# Reading a minibinder's interface with SsgA

The starting design is a helical minibinder of 92 residues. It lays its second and third helices against the strands and loops of its target, the Streptomyces sporulation and cell division protein SsgA.

Target sequence: MSPVIEVHARARLITDGPLTRPVPVDLRYDAADDPRTVHITLPDGTDWAFGRDLLERGLRTPIERGAVRVWPCGRTQLIVELHSTDGVEVFQFEIRTLIRFLARTRAQAPATAAPPEGTAEKPPSRTTPRTDRGAQPAHG

Starting binder: PSFARKAYNLLKEIMEEYEKTGKIPKLKLLYLTYNLEQALISAGKEEEFDKVYERLMKAVSMSSDETFRELVRIFYGDDGMLEILEEIIKNE

This is the structural model for those sequences.
Amino acid sequence: MSPVIEVHARARLITDGPLTRPVPVDLRYDAADDPRTVHITLPDGTDWAFGRDLLERGLRTPIERGAVRVWPCGRTQLIVELHSTDGVEVFQFEIRTLIRFLARTRAQAPATAAPPEGTAEKPPSRTTPRTDRGAQPAHG
Amino acid sequence: PSFARKAYNLLKEIMEEYEKTGKIPKLKLLYLTYNLEQALISAGKEEEFDKVYERLMKAVSMSSDETFRELVRIFYGDDGMLEILEEIIKNE
Repeated sequence: MSPVIEVHARARLITDGPLTRPVPVDLRYDAADDPRTVHITLPDGTDWAFGRDLLERGLRTPIERGAVRVWPCGRTQLIVELHSTDGVEVFQFEIRTLIRFLARTRAQAPATAAPPEGTAEKPPSRTTPRTDRGAQPAHG
Repeated sequence: PSFARKAYNLLKEIMEEYEKTGKIPKLKLLYLTYNLEQALISAGKEEEFDKVYERLMKAVSMSSDETFRELVRIFYGDDGMLEILEEIIKNE
């Protein structure tokens, strides 16, 4: 049984309005559920699921998949843009927090090698605590 | 455009938007920081970026007026970052 990895990180939410700072977010990984997926859970309970590979690659160079863009800013910050029908939420993390989280996910990886990088990943997904109703065509 | 030209253009856009609206576009400020870093590293001036990096990151969290004053100090004042950018662009 692989334990769930959960890290309570602090991020800064960057919006066009007044700044709110800092924002606690939970980083989660459960190899028993899906060894390719990581989760960011926001304070309102909204959960973003996306590829572990997306986050790992975003540590070194800007990368975009569907509604999520990840890029390093300076040597110490990682920027995560989460695009939705309501606009964009931009989170600024200490990059070392994400590096340590991903290192823990690698330590928990199954004995078999990780799937090849060229394997197609599912698009990032967003789940809200009140159940986002109906089909949402926002992810093209 | 080069990293240095992108940083220069972003600075101009940020200052124009502040003049028109009183607001600093924070995502553009982050993009300015990224392109400035890449420009300075490519020019062998990484230490110049180190001198201003934390102030740029703090500026993202400050009021627009405070951010504007900090950008003026960094780019037009004591740190002379605009002159450094212009030198890099001229040497391209």

On binder helix 2, L27, L30, Y31 and Y34 cover a patch formed by target P62, W71, I79 and V90, while K26 reaches the loop beginning at target I14. Helix 3 runs past the target's G74–R75 turn, where binder E46 and D50 form salt bridges, and on to target R12.

All structures and outcomes here come from computer prediction, with nothing measured. Mutations are always in the binder, and each variant is built on the running best and compared with it.

## The turn and the loop

Binder E37 packs against target G74 and hydrogen-bonds to its backbone, while V60 rests on target I14. Is the E37Y, V60Y variant a stronger or weaker binder than the starting design?

Weaker, by prediction, so the start stands. Y37 finds no lasting partner and Y60 only grazes target T20. Bulky rings may fit poorly here, though either mutation could be responsible.

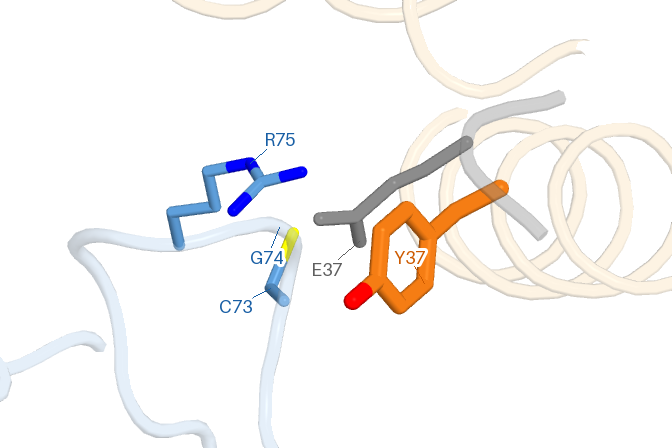
Close-up of E37Y with target C73, G74 and R75, showing the old side chain in gray, the new one in orange and target residues in blue. Each close-up shows one of several predicted models, with close polar atoms joined by dashes; a bond that most other predictions lack is treated as absent in the text.

Binder K26 packs on target I14 and hydrogen-bonds to the G17 backbone, and Y53 contacts target G74 and T76. What verdict would you give K26F with Y53H?

Favourable; predicted binding goes up, and this becomes the running best. F26 lies against target P18 and T20, H53 just brushes G74, and binder L30 and M57 gain target C73. A ring against proline is a plausible benefit, as is a smaller residue beside the turn, but the two are not separated.

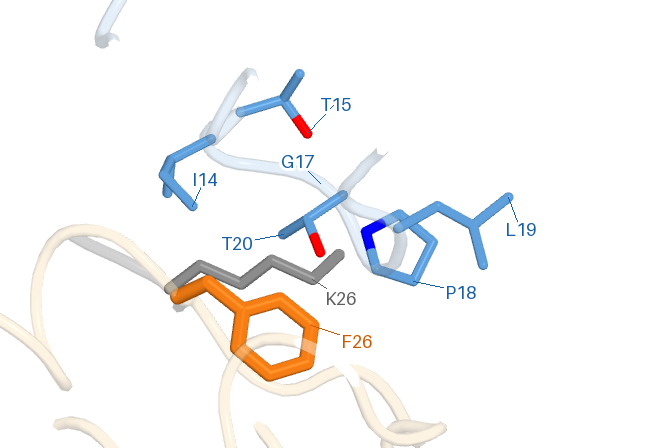
K26F beside target I14, G17, P18, L19 and T20.

Binder Y34 sits on target P62 and W71, and S64 lightly touches target P18. Does Y34F with S64N disrupt association?

Yes, severely in the prediction, and the pair is dropped. F34 keeps the same partners, N64 has none, and binder F26 and V60 lose target T20. These modest changes do not readily explain so large a fall.

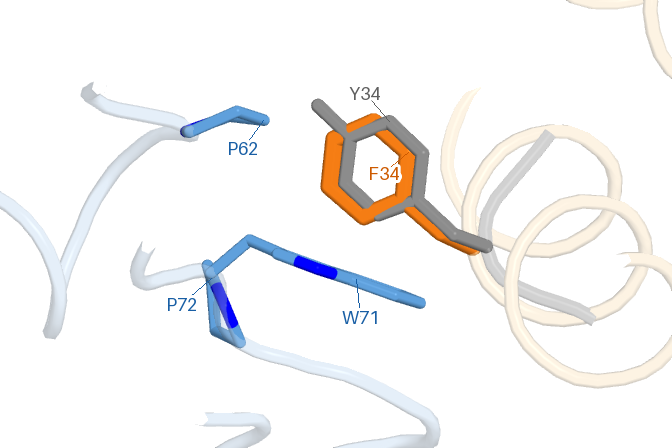
Y34F with target P62, W71 and P72.

Binder F26 covers target P18 and T20, while E46 forms a salt bridge with target R75. Would the F26Q, E46Y variant bind better or worse?

Far worse, the model predicts, and it cannot place the binder reliably. Giving up both a ring at the loop and a charge pair at the turn may be too much. Neither mutation is kept.

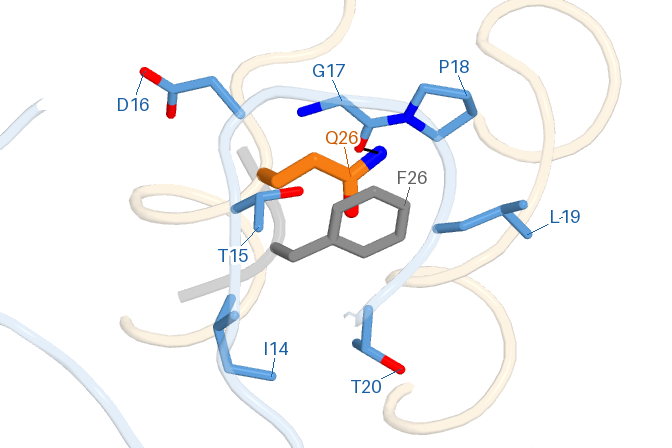
F26Q beside the target loop from I14 to T20.

## The hydrophobic patch and its rim

Binder L30 nestles among target I14, W71, C73 and I79, and F49 leans on target G74 and R75. Is the L30N, F49S variant stronger or weaker?

It is predicted to be weaker and is set aside. The binder docks differently, with neither new residue holding a contact. Small polar side chains probably cannot replace the lost nonpolar surface.

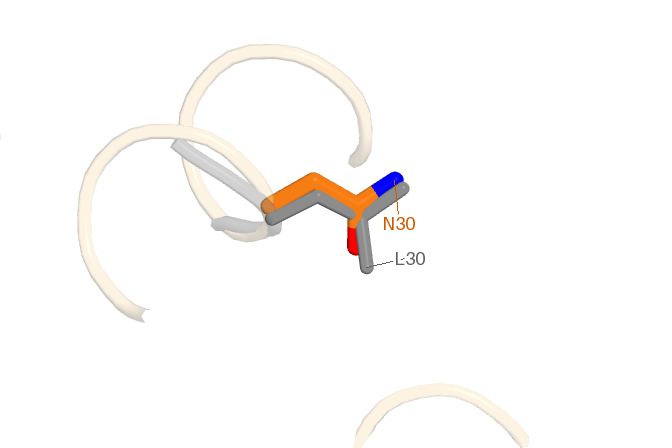
L30N, with the old binder laid onto the new pose and no target residue near enough to draw.

In the running best, binder E37 pairs with target R75, and S61 skims target R12 and T20. What is your verdict on E37M with S61E?

Strongly unfavourable in the prediction, so both are discarded. M37 moves to target P62 and W71, and E61 forms a salt bridge with R12. Binder Y31, however, loses target R69 and W71, suggesting that the new contacts come at the expense of established ones.

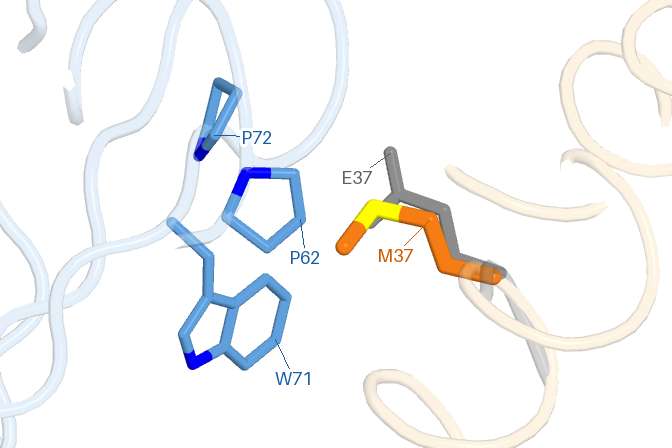
E37M with target P62, W71 and P72, the old binder laid onto the new pose.

Binder I24 grazes target G17, and Y31 hydrogen-bonds to target R69 and E81. Binder E37 pairs with target R75, and H53 brushes G74. Do I24V, Y31F, E37D and H53W together disrupt association?

Yes, predicted association falls sharply, and the running best stays. V24 makes no contact, D37 keeps the salt bridge while binder E46 loses its own, and W53 packs on target C73 and G74. F31 touches W71 but lacks the hydroxyl for its hydrogen bonds, one possible cost among several.

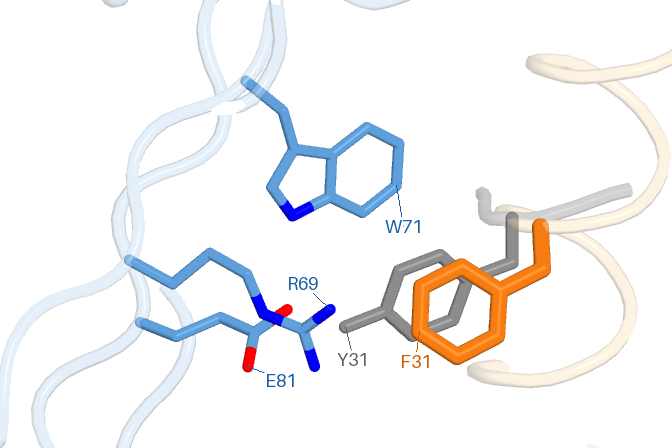
Y31F with target R69, W71 and E81.

Binder K23 has no regular partner, whereas F49 rests on target G74 and R75. Would K23R with F49E bind better or worse?

Much worse by prediction, with no dependable docking arrangement, so neither is kept. Glutamate might seem a match for target R75, but this position may need nonpolar bulk more than charge. An effect of K23R cannot be excluded.

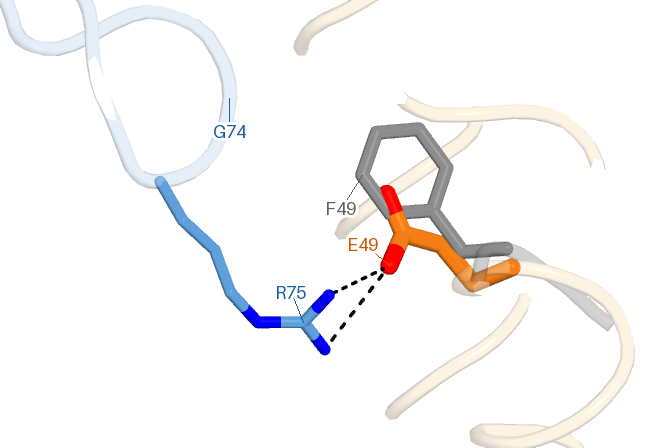
F49E with target G74 and R75.

## Helix 2 and its neighbours

Binder Y34 packs on target P62 and W71, E37 pairs with target R75, S64 grazes target P18, and Y76 has no lasting target contact. Is the Y34F, E37Q, S64N, Y76E variant stronger or weaker?

Much stronger in the prediction, and it becomes the running best. The binder shifts, F34 adds target R69 to its partners, and Q37 hydrogen-bonds to the G74 backbone. N64 and E76 make no lasting target contact. Since Y34F with S64N fared badly before, E37Q, Y76E or both must change how that pair behaves.

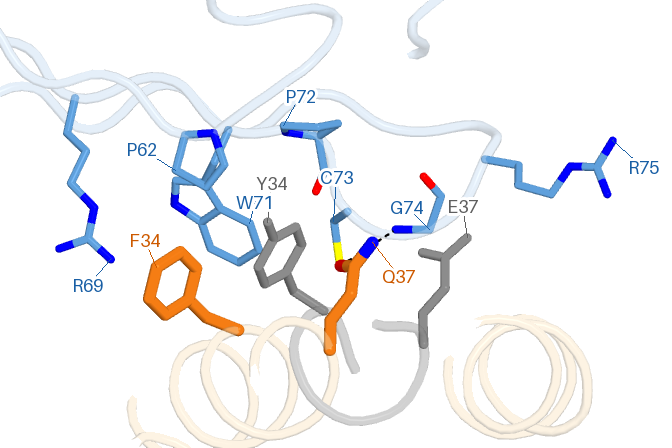
Y34F and E37Q with target P62, R69, W71 and P72 through R75.

Binder F34 now spans target P62, R69 and W71, and Q37 holds the target G74 backbone. What verdict would you give the reversions F34Y and Q37E?

Very unfavourable; predicted binding drops steeply, so F34 and Q37 stay. The binder shifts again, Y34 loses target R69, and E37 returns to R75. Thus N64 and E76 do not deliver the gain alone. Positions 34 and 37 may jointly set how the helix sits.

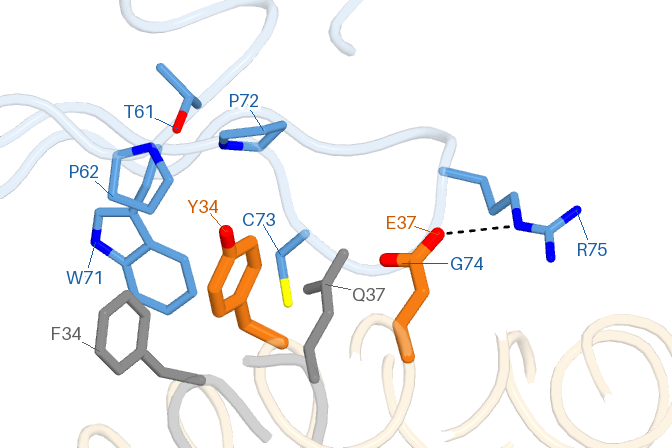
F34Y and Q37E with target P62, W71, G74 and R75.

Binder I24 and F26 lightly touch the target loop around D16, Q37 bonds to the target G74 backbone, and E54 hydrogen-bonds to target T76. Do I24T, F26L, Q37H and E54Y disrupt association?

Yes, the predicted loss is large, and all are dropped. In a shifted pose, T24 and Y54 have no partners, L26 skims the loop, and H37 merely packs on target G74. Losing the hydrogen bonds at the turn is a likely contributor.

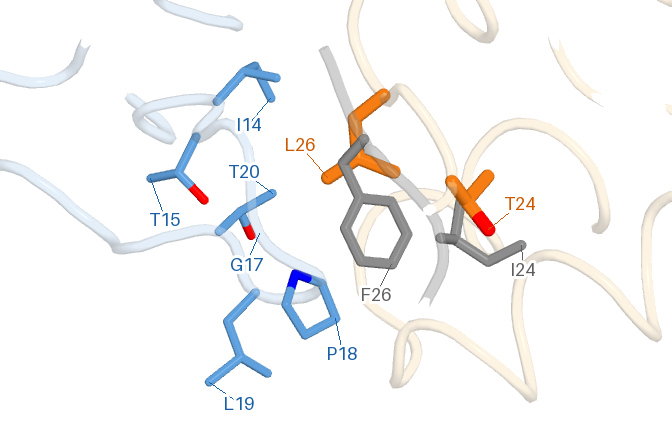
F26L and I24T beside target I14, T15 and G17 through T20.

Binder F34 covers target P62, R69 and W71, and F49 packs on target G74. Would F34L with F49L bind better or worse?

Neither; predicted binding is about the same, and the running best is unchanged. L34 settles against target W71, C73 and I79, while L49 loses contact. Binder F3 and L27 gain target W71 and I14 respectively, which may compensate. Rings appear dispensable here when the replacements stay hydrophobic.

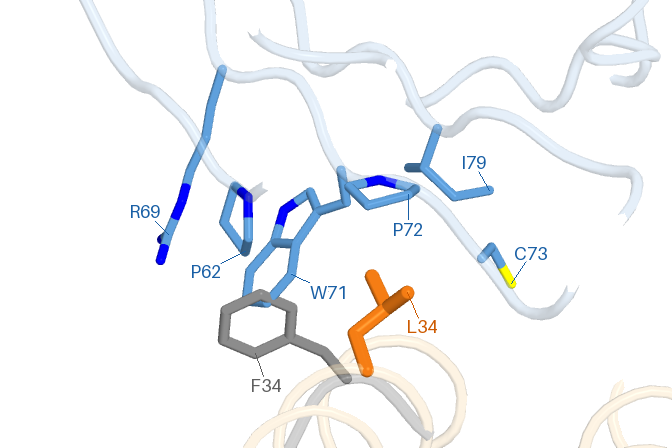
F34L with target P62, R69, W71, C73 and I79.

## Helix 3 and the contacts alongside it

Binder L30 fits against target I14, W71 and I79, and M57 just reaches target Q77 and Q92. Is the L30F, M57A variant stronger or weaker?

Far weaker by prediction, with no trustworthy placement, and it is not carried forward. Phenylalanine may crowd the space that leucine fills, or alanine may leave a gap beside it.

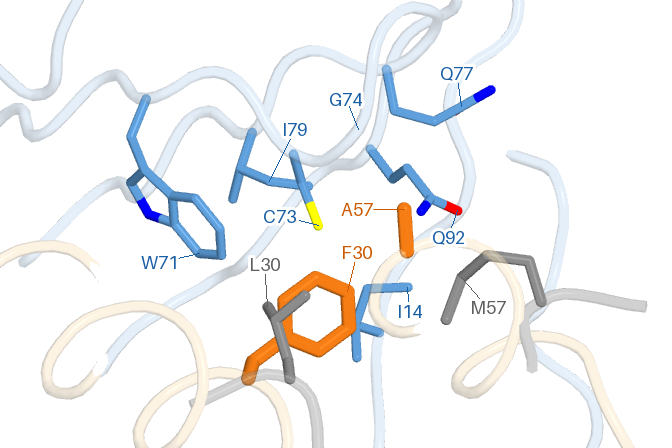
L30F and M57A with target I14, W71, C73, Q77, I79 and Q92.

Binder F49 lies on target G74, and D50 lies on target R75. What is your verdict on F49R with D50N?

Strongly unfavourable in the model, so the running best holds. Each new residue only grazes its old partner. Adding a positive charge and removing a negative one near target R75 could be repulsive, and position 49 again loses its hydrophobic character.

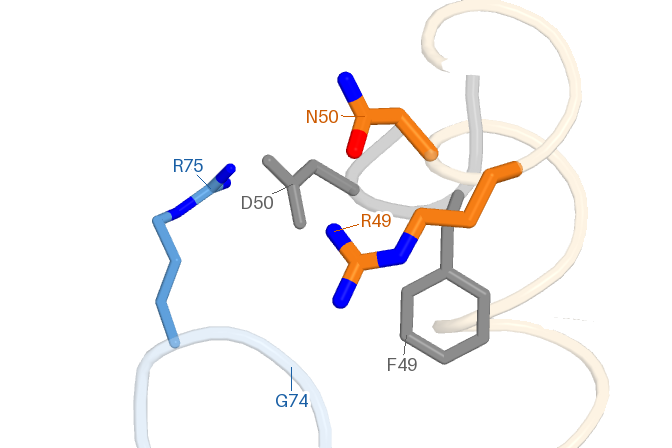
D50N and F49R with target G74 and R75.

Binder F26 skims the target loop, and F34 covers target P62, R69 and W71. Binder Q37 bonds to target G74, while H53 packs on C73 and G74. Do F26L, F34W, Q37R and H53I disrupt association?

Yes, heavily by prediction, and none is kept. W34 retains its partners, L26 still skims the loop, R37 turns to target P62, and I53 keeps only C73. The binder shifts and its Y31 loses target E81. Larger residues at 34 and 37 may push the helix out of place.

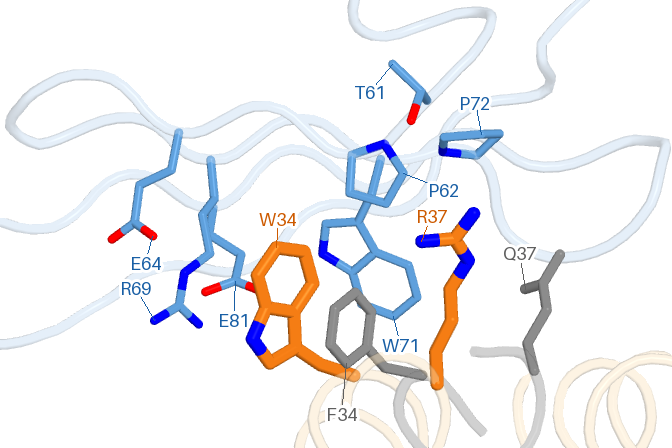
F34W and Q37R with target P62, R69, W71, P72 and E81.

Binder L27 packs on target V90 and makes a backbone hydrogen bond with target D16, while V60 brushes target L19. Would L27A with V60I bind better or worse?

Far worse is the prediction, with the binder's position left uncertain, so both are dropped. Alanine is probably too short to cover target V90, although the extra bulk of I60 could also matter.

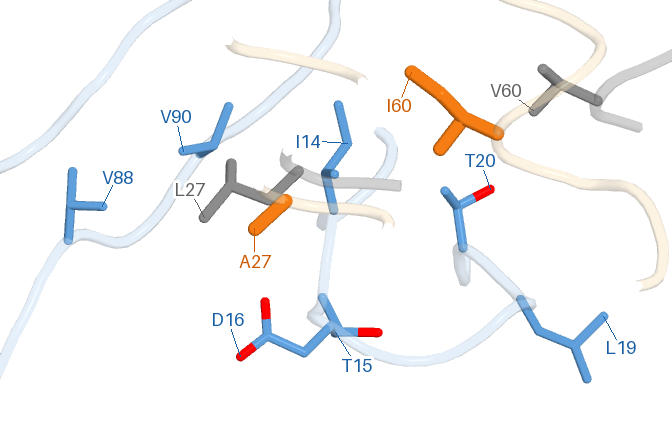
L27A and V60I with target I14, D16, L19, V88 and V90.

## Polar partners around the loop and turn

Binder P25 lightly touches target D16, and H53 packs on target C73 and G74. Is the P25D, H53Y variant stronger or weaker?

Much weaker in the prediction, and it is discarded. Y53 keeps those partners and adds hydrogen bonds to target T76, while D25 makes no contact. The new contacts do not explain the loss. Removing proline may loosen the approach to helix 2, or aspartate may repel target D16.

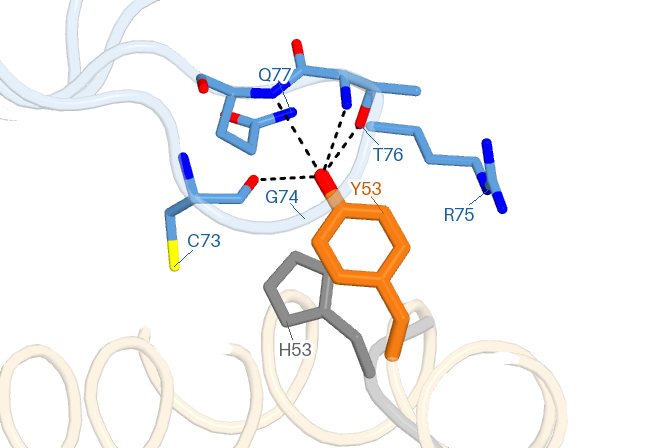
H53Y with target C73 through Q77.

Binder F26 rests lightly along the target loop from I14 to L19, and Q37 bonds to the target G74 backbone. What verdict would you give F26K with Q37E?

Decidedly unfavourable; predicted binding falls a long way, and the running best remains. K26 packs on target D16 and makes a backbone hydrogen bond with it, but E37 only skims the turn. Unlike glutamine, a charged glutamate cannot donate a hydrogen bond to a backbone carbonyl, which may account for part of the loss.

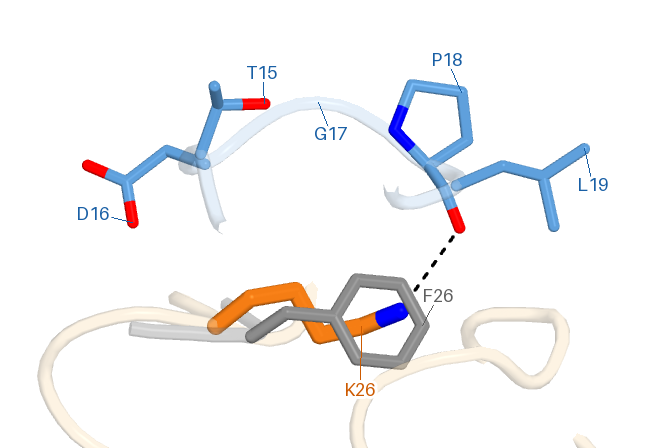
F26K with target T15 through L19.

Binder T33 grazes target W71 and C73, and D50 packs on target R75. Does T33I with D50N disrupt association?

No, predicted association improves, and this becomes the running best. Both new residues touch the target only lightly. Binder F26 gains a backbone bond with target D16, Q37 bonds to the P72 backbone and L30 reaches V90, although L30 loses I79 and Y31 loses E81. Isoleucine may better suit the hydrophobic surroundings. D50N is evidently tolerated here, casting suspicion on F49R in the earlier pairing.

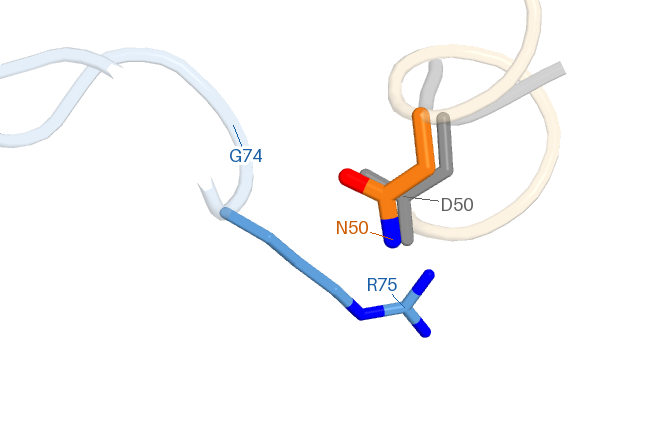
D50N with target G74 and R75.

## The complete interface

That variant is the best overall, predicted to bind far better than the start and with a confidently modelled interface. It carries K26F, T33I, Y34F, E37Q, D50N, Y53H, S64N and Y76E.

Final binder: PSFARKAYNLLKEIMEEYEKTGKIPFLKLLYLIFNLQQALISAGKEEEFNKVHERLMKAVSMSNDETFRELVRIFEGDDGMLEILEEIIKNE

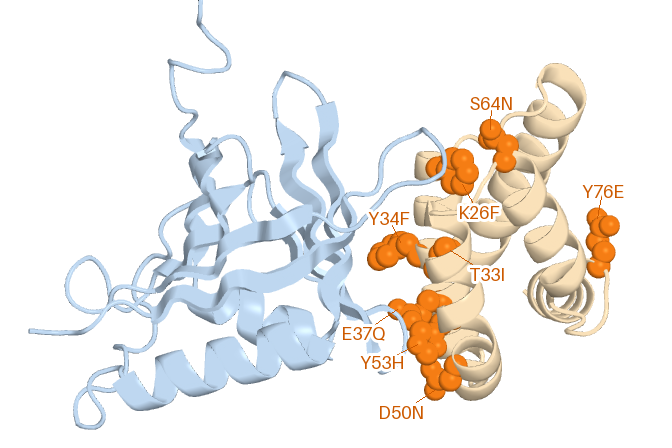
The final complex, with the target in pale blue, the binder in pale orange and side chains that differ from the start as orange spheres.

## What SsgA wants from a binder

The predictions favor a hydrophobic face on helix 2, with binder F26 along target D16 to P18, L27 beside target T15 and D16, and L30 on target I14, W71 and V90. At binder 34, phenylalanine covers target P62, R69 and W71, and leucine was tolerated alongside F49L.

At the target's turn, they favor a neutral glutamine at binder 37 that bonds to the P72 and G74 backbone, a hydrophobic residue at 49 and a compact histidine at 53. Binder E54 hydrogen-bonds to target T76, and E47 pairs with target R75. Farther along, binder M57 packs on target C73, Q77, I79 and Q92, and V60 on target I14, while binder residues 61 to 64 meet target R12, P18 and L19.

The predictions argue against polar or charged residues at binder 49, trimming L27, making L30 larger or polar, and replacing F26 or Q37. Because mutations were tested in groups, these preferences are inferences that depend on the surrounding sequence. An added salt bridge or hydrogen bond is no guarantee of better predicted binding, so judge each mutation by how the whole interface settles.